Scientist: How does a nanobody grip a site where charged glutamates sit among hydrophobic side chains and exposed backbone? That is the problem on the tRNA (carboxymethyluridine(34)-5-O)-methyltransferase of Schizosaccharomyces pombe.

The target sequence is: MEIEYENEYVHQVYDKIATHFSDTRYKPWPVVEKFLKSLPLGSVGVDIGCGNGKYQKVNPNVYMIGSDRCVKLVKIASNLGPMVISDGLHVPHPSNRFDFALSIAVIHHFSNENRRLQAVQEVLRPLVKGGKALFFVWALEQKNSRRGFSEDGPQDVYVPWILKRQYEYPNAKPEELKGHDPAENIAYQRYYHLFRKGELNELVETAGGSILEHGYDRDNWWVIAEKN

The starting nanobody is: QVQLVESGGALVQPGGSLRLSCAASGFTVRNSLMRWYRQAPGKEREWVATISRGGGLTAYEDSVKGRFTISRDDARNTVYLQMNSLKPEDTAVYYCAKVDTYGSRSSSSISWGQGTQVTVSS

The predicted pose of the binder on its target:
């Protein structure tokens, strides 16, 4: 049930929108950039759910292996560094081997609390004792939400992605797309779990991690955790 | 103030079962994230299991998953660790731990019990 649900409302959607999504995702977020740049020279880590690999080049002094379930995104990301296609619940890395891990905008796509917990555990598992992970998830408490999200609303929502016509017809010439009504663009619905304040902290602590830092940034909750 | 007293540690044969108890005082177990840790001779203390605040989630270290179960009794303010299919490598001092809530500090802190010895040997 949950695997089929996530396949329909997450994985198949990202397969359809991958190129469009990638073209809009290029600027590193400041908290993630600061985390990566603070790492010791020669640190070895993983970016789980890396998307198009936008964090791959942020700190040239570290070695980072990216992974994502979406084949199209991994192909784009592989131009930037080493990549693996994988399920975020079954990351192909040995336990206790990496100095750091990223999980940016990934955990909120898992459809129930036990799967989100499992995903957090899978981010911590590859880390050495004392290794650090940075998590980002969408907040329920969004102060300037264009979509109307607030602490009074539901946590489990569908977020539309309006696919521009050129991405639906990648082989079409621009003149073949003229006269298109944007209101006729295909809208894909992506499942999100919007996190309450403290909910990500609770998952990380339940997964056996220790919270070093946490905060709120641009409608996201984030946590830096240490593996015990 | 915060006090954790573990009990139930014993000598058991491989394949056997044991139930550890952690009696808590100075706080309410239901409102706290509780963990079990263990420390084998000559090794560092390692995480074994966690039960979330409210008890809705449990998580386990890979080597004990499927064999150990963390639970609690809110009326008795007590946390349990049911250990089945015990192996010699499970031999350790087992510690109950309370993890401080995120709302109290920017980082986690841990309150420890004194430990109870589990020995798995023929």
């Amino acid at each position: 049930m949950e695997i089929e649900y996530e396949n329909e409302y997450v994985h198949q959607v990202y397969d359809k929108i991958a190129t469009h999504f990638s073209d809009t995702r290029y600027k590193p977020w400041p908290v993630v950039e600061k985390f990566l740049k603070s790492l010791p020279l020669g640190s070895v880590g993983v970016d789980i759910g890396c998307g198009n690999g936008k964090y791959q080049k942020v700190n040239p002094n570290v070695y980072m292996i990216g992974s994502d379930r979406c084949v199209k995104l991994v192909k784009i990301a592989s131009n930037l560094g080493p990549m693996v296609i994988s399920d975020g619940l079954h990351v192909p890395h040995p336990s206790n081997r990496f100095d750091f891990a990223l999980s940016i905008a990934v955990i909120h796509h898992f459809s129930n609390e036990n799967r989100r917990l499992q995903a957090v555990q899978e981010v911590l598992r590859p880390l050495v004792k004392g290794g650090k992970a940075l998590f980002f998830v969408w907040a329920l408490e969004q102060k300037n939400s264009r979509r109307g999200f607030s602490e009074d609303g539901p946590q489990d929502v569908y977020v539309p992605w309006i696919l521009k016509r050129q991405y639906e017809y990648p082989n079409a010439k621009p003149e073949e797309l003229k006269g298109h009504d944007p209101a006729e663009n295909i809208a894909y619905q992506r499942y999100y779990h919007l996190f309450r304040k403290g909910e990500l902290n609770e998952l990380v602590e339940t997964a056996g991690g220790s919270i070093l830092e946490h905060g709120y940034d641009r409608d996201n909750w984030w946590v830096i955790a240490e593996k015990n | 103030q915060v006090q954790l007293v573990e009990s139930g540690g014993a000598l058991v044969q491989p394949g056997g079962s044991l139930r550890l108890s952690c009696a808590a005082s100075g706080f309410t177990v239901r409102n706290s994230l509780m963990r079990w840790y263990r420390q084998a001779p000559g090794k560092e203390r390692e995480w074994v299991a966690t039960i979330s605040r409210g008890g809705g989630l449990t998580a386990y270290e890979d080597s004990v998953k499927g064999r150990f179960t963390i639970s609690r009794d809110d009326a008795r303010n007590t946390v349990y660790l049911q250990m089945n299919s015990l192996k010699p490598e499970d031999t350790a001092v087992y510690y109950c731990a309370k993890v401080d809530t995120y709302g109290s500090r920017s980082s986690s802190s841990i309150s420890w019990g004194q430990g109870t010895q589990v020995t798995v040997s023929s």

Colleague: Structures and binding effects here are computed, not measured, and may be mistaken. Each round mutates the parent, the best binder so far, and is compared with it.

Scientist: How would you describe the impact of T101L on binding?

Colleague: Negligible, most likely, so the parent stays. In CDR3, threonine has no steady contact, while leucine rests against target E202. That packing, even with new framework contacts, brings no clear predicted gain.

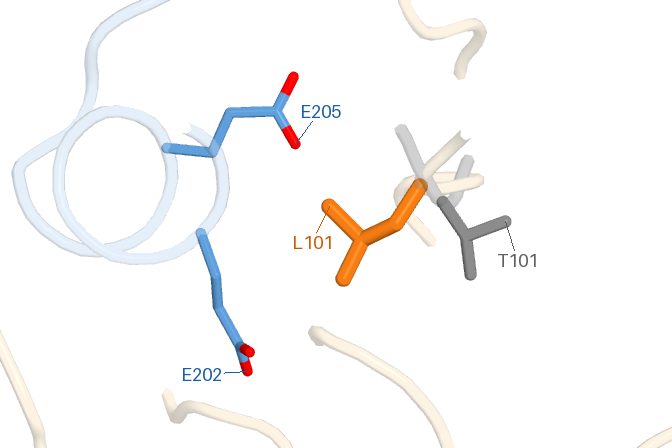
T101L beside target E202 and E205, with the old side chain gray, the new one orange and target residues blue. These views use one predicted model apiece and draw its polar contacts as dashes; some don't hold up in repeat predictions, and the text doesn't count them.

Scientist: Would you expect N31S, G54E and S107P to destabilise the complex?

Colleague: No, predicted stability stays about the same, and the parent remains. Binder positions 31 and 54 make no steady contact before or after, and proline 107 grazes target I211 and L212 just as serine does.

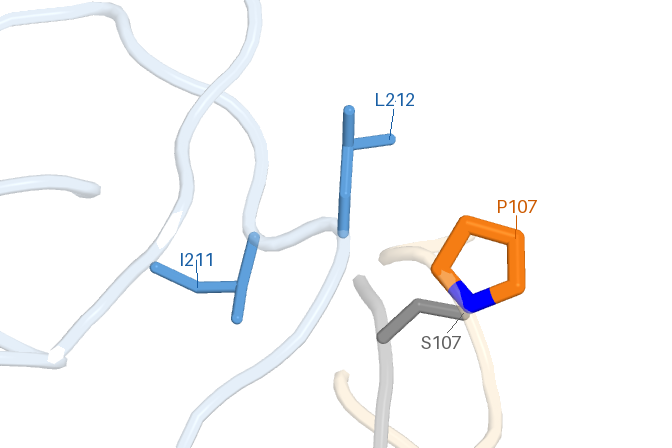
S107P with target I211 and L212.

Scientist: Do R53S, T101L and R105S make this a better binder?

Colleague: Yes, they are predicted to, and this becomes the parent. In CDR2, S53 trades arginine's salt bridges with target E202 and E205 for a side-chain hydrogen bond to E202, keeping its backbone bond. Binder L101 lies against both glutamates, and binder R35 gains a salt bridge with target E205. R105S removes only a glancing contact with target H214. Since T101L alone changes little, the gain probably needs at least one serine.

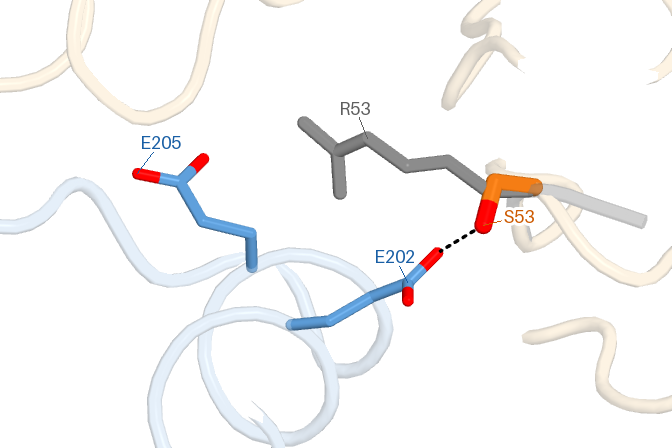
R53S with target E202 and E205.

Scientist: Any binding penalty from R35Q, S52Y, S53K and S108D?

Colleague: Yes, a large predicted penalty, so none is kept. In the parent, R35 and S108 both bond to target E205. Removing the positive charge and adding a negative one there could be costly, but the variant's placement is too uncertain to assign blame.

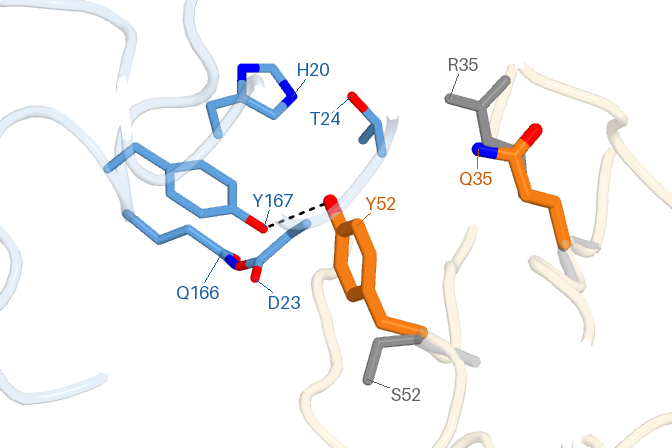
S52Y and R35Q with target H20, D23, T24, Q166 and Y167, the parent overlaid on the variant's pose.

Scientist: Estimate whether G54Y, G55S, Y102S and S107P improve, impair or maintain binding.

Colleague: They are expected to maintain it, leaving the parent in place. Binder S55 gains a hydrogen bond to target E113, but S102 loses tyrosine's packing against target N201 and H214. Binder Y54 finds no steady partner, and P107 only brushes target I211. Gains and losses may cancel.

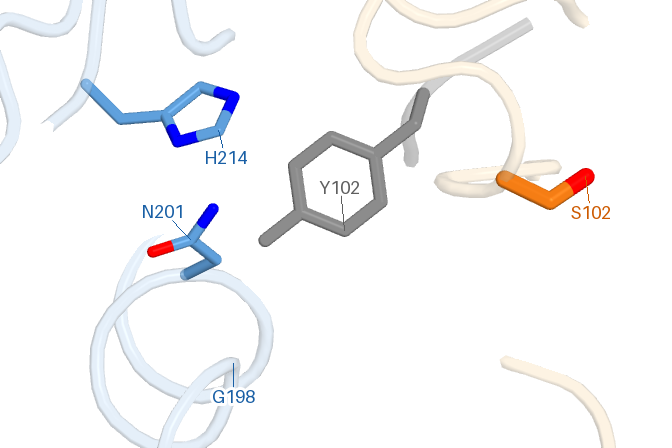
Y102S with target G198, N201 and H214.

Scientist: True or false: T58M would boost affinity.

Colleague: False; predicted affinity stays level, and the mutation is dropped. Either side chain only skims target L117, so this CDR2 position seems peripheral.

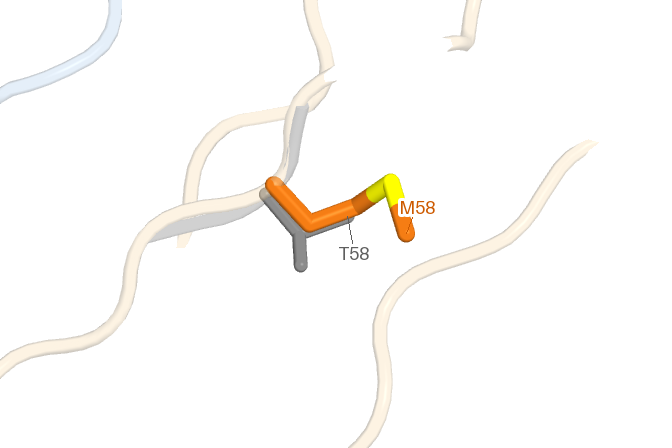
T58M, with no target residue close enough to draw.

Scientist: What impact do L57P, V99H, L101H and S108R have on binding?

Colleague: Strongly negative, by prediction, and the parent stands. The parent's L57 sits against target E113, N114 and L117, while its V99, L101 and S108 gather around target E205. Proline may distort CDR2 and the larger residues may crowd that glutamate, though no reliable pose confirms either idea.

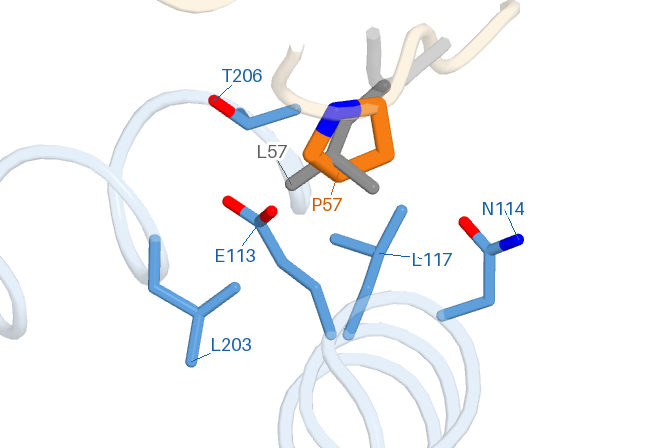
L57P with target E113, N114, L117, L203 and T206.

Scientist: Would you expect L33Y, L57Y, L101K and S107W to destabilise the complex?

Colleague: Yes, the modelled complex is greatly destabilised, so they are discarded. The parent's L33 and L101 cover target E202 and E205, plausibly along the glutamates' nonpolar stems. Lysine and three aromatics may spoil the fit, but the new contacts cannot be trusted.

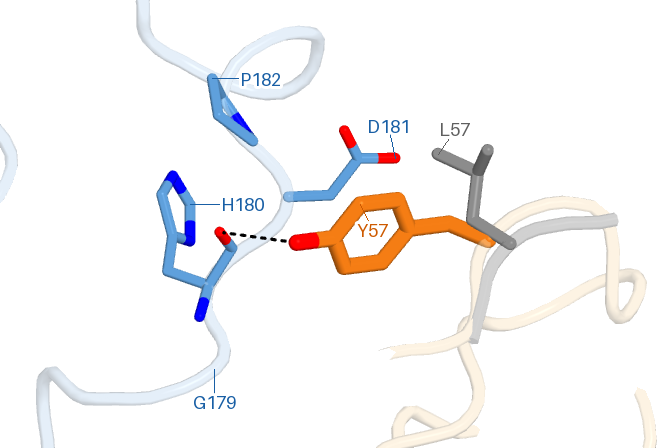
L57Y with target G179, H180, D181 and P182, the parent overlaid on the variant's pose.

Scientist: Do L33H, L57N and S108T make a better binder?

Colleague: No, a far worse one in the prediction, and the parent is unchanged. Two packing leucines turn polar, and threonine adds a methyl group where binder S108 bonds to target E205 and I211. Without a dependable pose, any of these could be responsible.

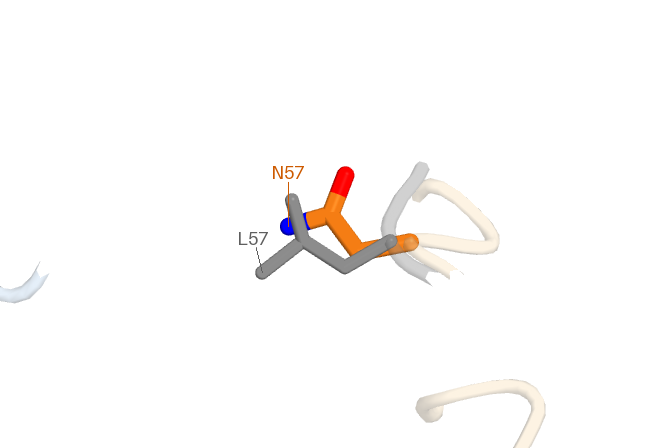
L57N, the parent overlaid on the variant's pose, with no target residue close enough to draw.

Scientist: Any binding penalty from L33H, S52Y, L101M and S108K?

Colleague: Yes, a heavy one is predicted, so nothing carries forward. All four parent residues lie by target E202 or E205, and both serines become much larger. Crowding is plausible, although the variant has no convincing placement.

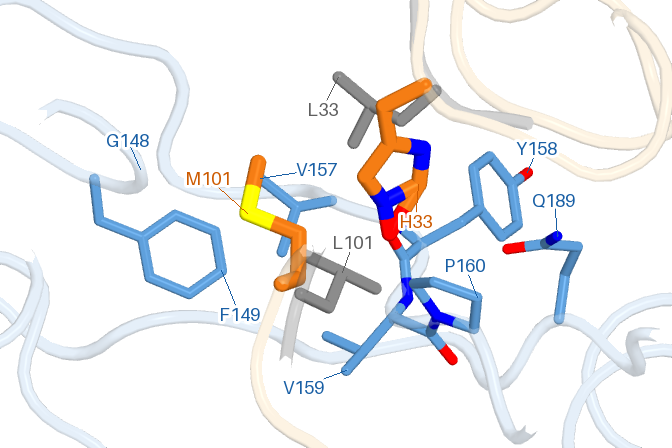
L101M and L33H with target residues including F149, Y158 and P160, the parent overlaid on the variant's pose.

Scientist: Estimate whether G55S, V99I, Y102P and S107P improve, impair or maintain binding.

Colleague: They are expected to improve it, giving a new parent. Binder S55 hydrogen-bonds to target E113. Binder P102 nestles against target I211 and H214, where tyrosine meets N201 and H214, and the backbone bond to H214 passes from binder S106 to G103. Binder I99 and P107 touch more lightly than their predecessors. G55S and S107P also appear together in a neutral round, which hints at Y102P or V99I without isolating either.

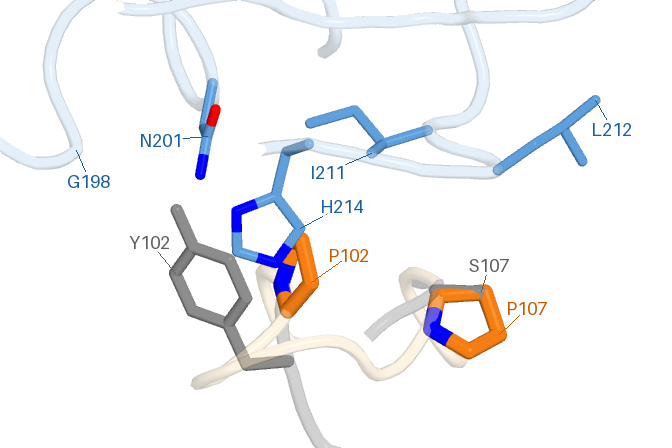
Y102P and S107P with target G198, N201, I211, L212 and H214.

Scientist: True or false: R35N would boost affinity.

Colleague: False; predicted affinity falls sharply, so R35 stays. This CDR1 arginine forms a salt bridge with target E205 and hydrogen-bonds to the backbone of target E205 and G209. With asparagine, no credible pose emerges. It presumably lacks the reach and charge to do both jobs.

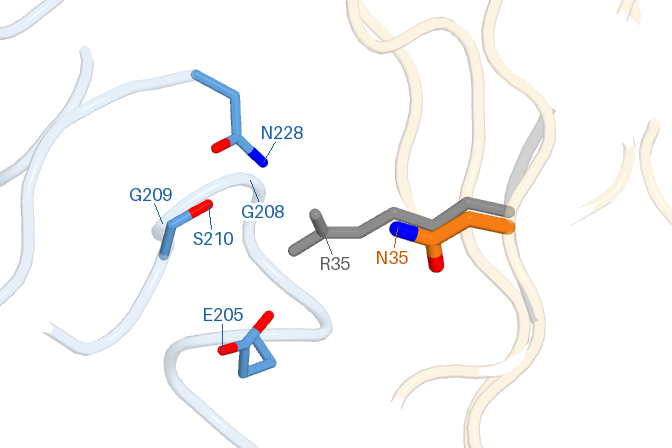
R35N with target E205, G208, G209, S210 and N228.

Scientist: How would you describe the impact of S108N?

Colleague: Negative for predicted binding, so serine is retained. Serine hydrogen-bonds to target E205, whereas asparagine bonds to the backbone of target I211 and lets the glutamate go. A small hydroxyl seems to suit that space better.

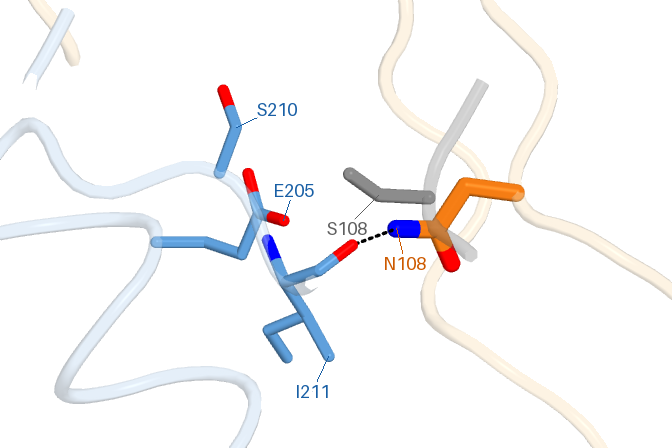
S108N with target E205, S210 and I211.

Scientist: Would you expect L57W, T58L and P107W to destabilise the complex?

Colleague: Yes, severe destabilisation is predicted, and the parent holds. The binder sits differently: its residue 57 leaves target E113 and L117 for P82, and its residue 107 leaves target I211 and L212 for D99, V128, G130 and G131. Binder L58 has no steady contact. The tryptophans may be too bulky for the original arrangement.

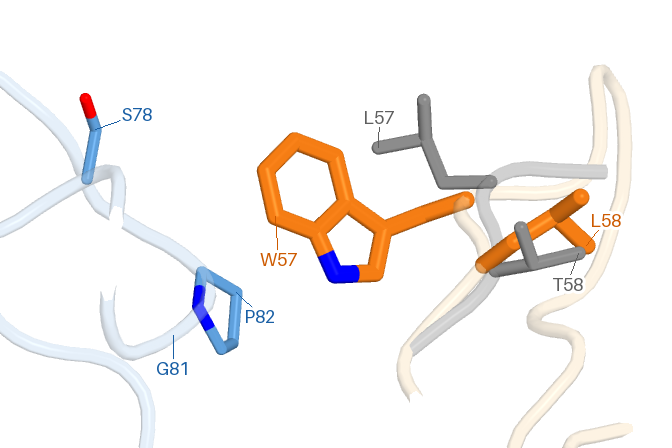
L57W and T58L with target S78, G81 and P82, the parent overlaid on the variant's pose.

Scientist: Does S106G make this a better binder?

Colleague: Yes, by prediction it does, and it becomes the parent. Serine grazes target H214, and glycine grazes target I211 and L212 as well, while binder I99 settles against target E205. These modest changes hardly explain the gain; perhaps glycine lets CDR3 bend more comfortably.

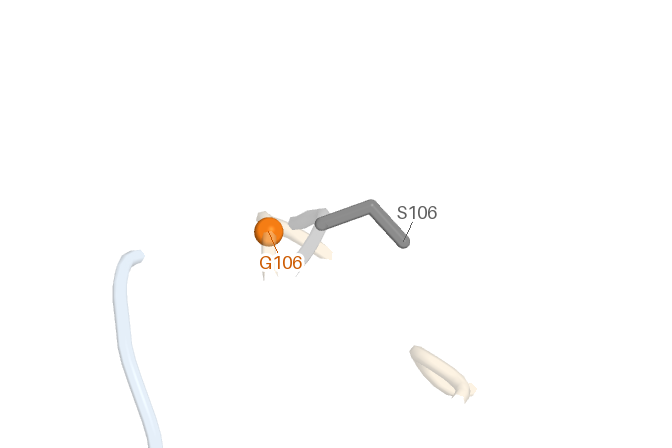
S106G, with no target residue close enough to draw.

Scientist: Any binding penalty from P102E?

Colleague: Yes, a predicted penalty, so proline stays. Glutamate loses the ring's packing against target I211 and H214 and finds no steady partner. Binder S104 and S105 gain backbone bonds to target H214, but binder I99 loses its packing and S108 its backbone pairing with target I211, suggesting that the loop shifts.

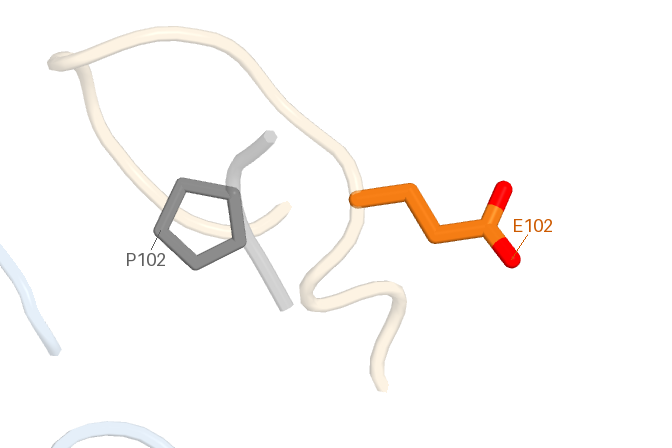
P102E, the parent overlaid on the variant's pose, with no target residue close enough to draw.

Scientist: Estimate whether P102L improves, impairs or maintains binding.

Colleague: It is expected to impair it, and is not kept. Leucine makes a backbone hydrogen bond to target H214 but does not reproduce proline's packing, and binder I99 and S108 suffer the same losses as with glutamate. Hydrophobicity alone seems insufficient; proline's ring probably also shapes the loop.

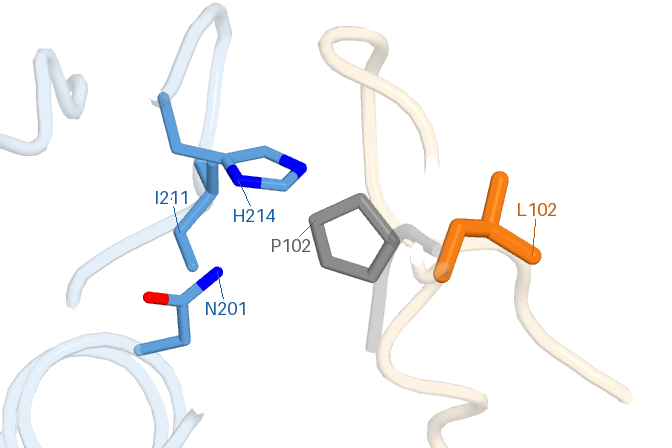
P102L with target N201, I211 and H214.

Scientist: Which design comes out best overall?

Colleague: The one carrying R53S, G55S, V99I, T101L, Y102P, R105S, S106G and S107P. It is predicted to bind far better than the start, with a confidently modelled interface.

Its sequence is: QVQLVESGGALVQPGGSLRLSCAASGFTVRNSLMRWYRQAPGKEREWVATISSGSGLTAYEDSVKGRFTISRDDARNTVYLQMNSLKPEDTAVYYCAKIDLPGSSGPSSISWGQGTQVTVSS

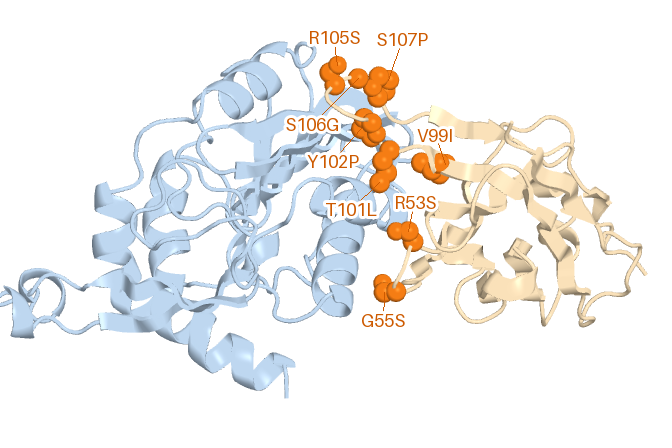
The whole final complex, with the target pale blue, the binder pale orange and side chains that differ from the start as orange spheres.

Scientist: So what does this target want from a binder?

Colleague: The predictions favor surrounding target E202 and E205 with a mix of polar and nonpolar groups. On the binder, that means a long, positive R35, small hydroxyls at S53 and S108, and aliphatic packing from L33, I99 and L101. Along the target strand at I211 to H214, they favor a CDR3 with rigid P102 and flexible G106. Around this core, binder S55 and L57 meet target E113, with L57 also against target L117. In the binder's framework, W47 covers target A207, G208 and N228, and E46 pairs with target K129.

Single mutations give the clearest support for binder R35, P102, G106 and S108. The predictions disfavor shortening R35, enlarging S108 or replacing P102. Less certainly, because those mutations come in groups, they also disfavor polar replacements for L33 and L57, and bulky aromatics at binder positions 33, 52, 57 and 107.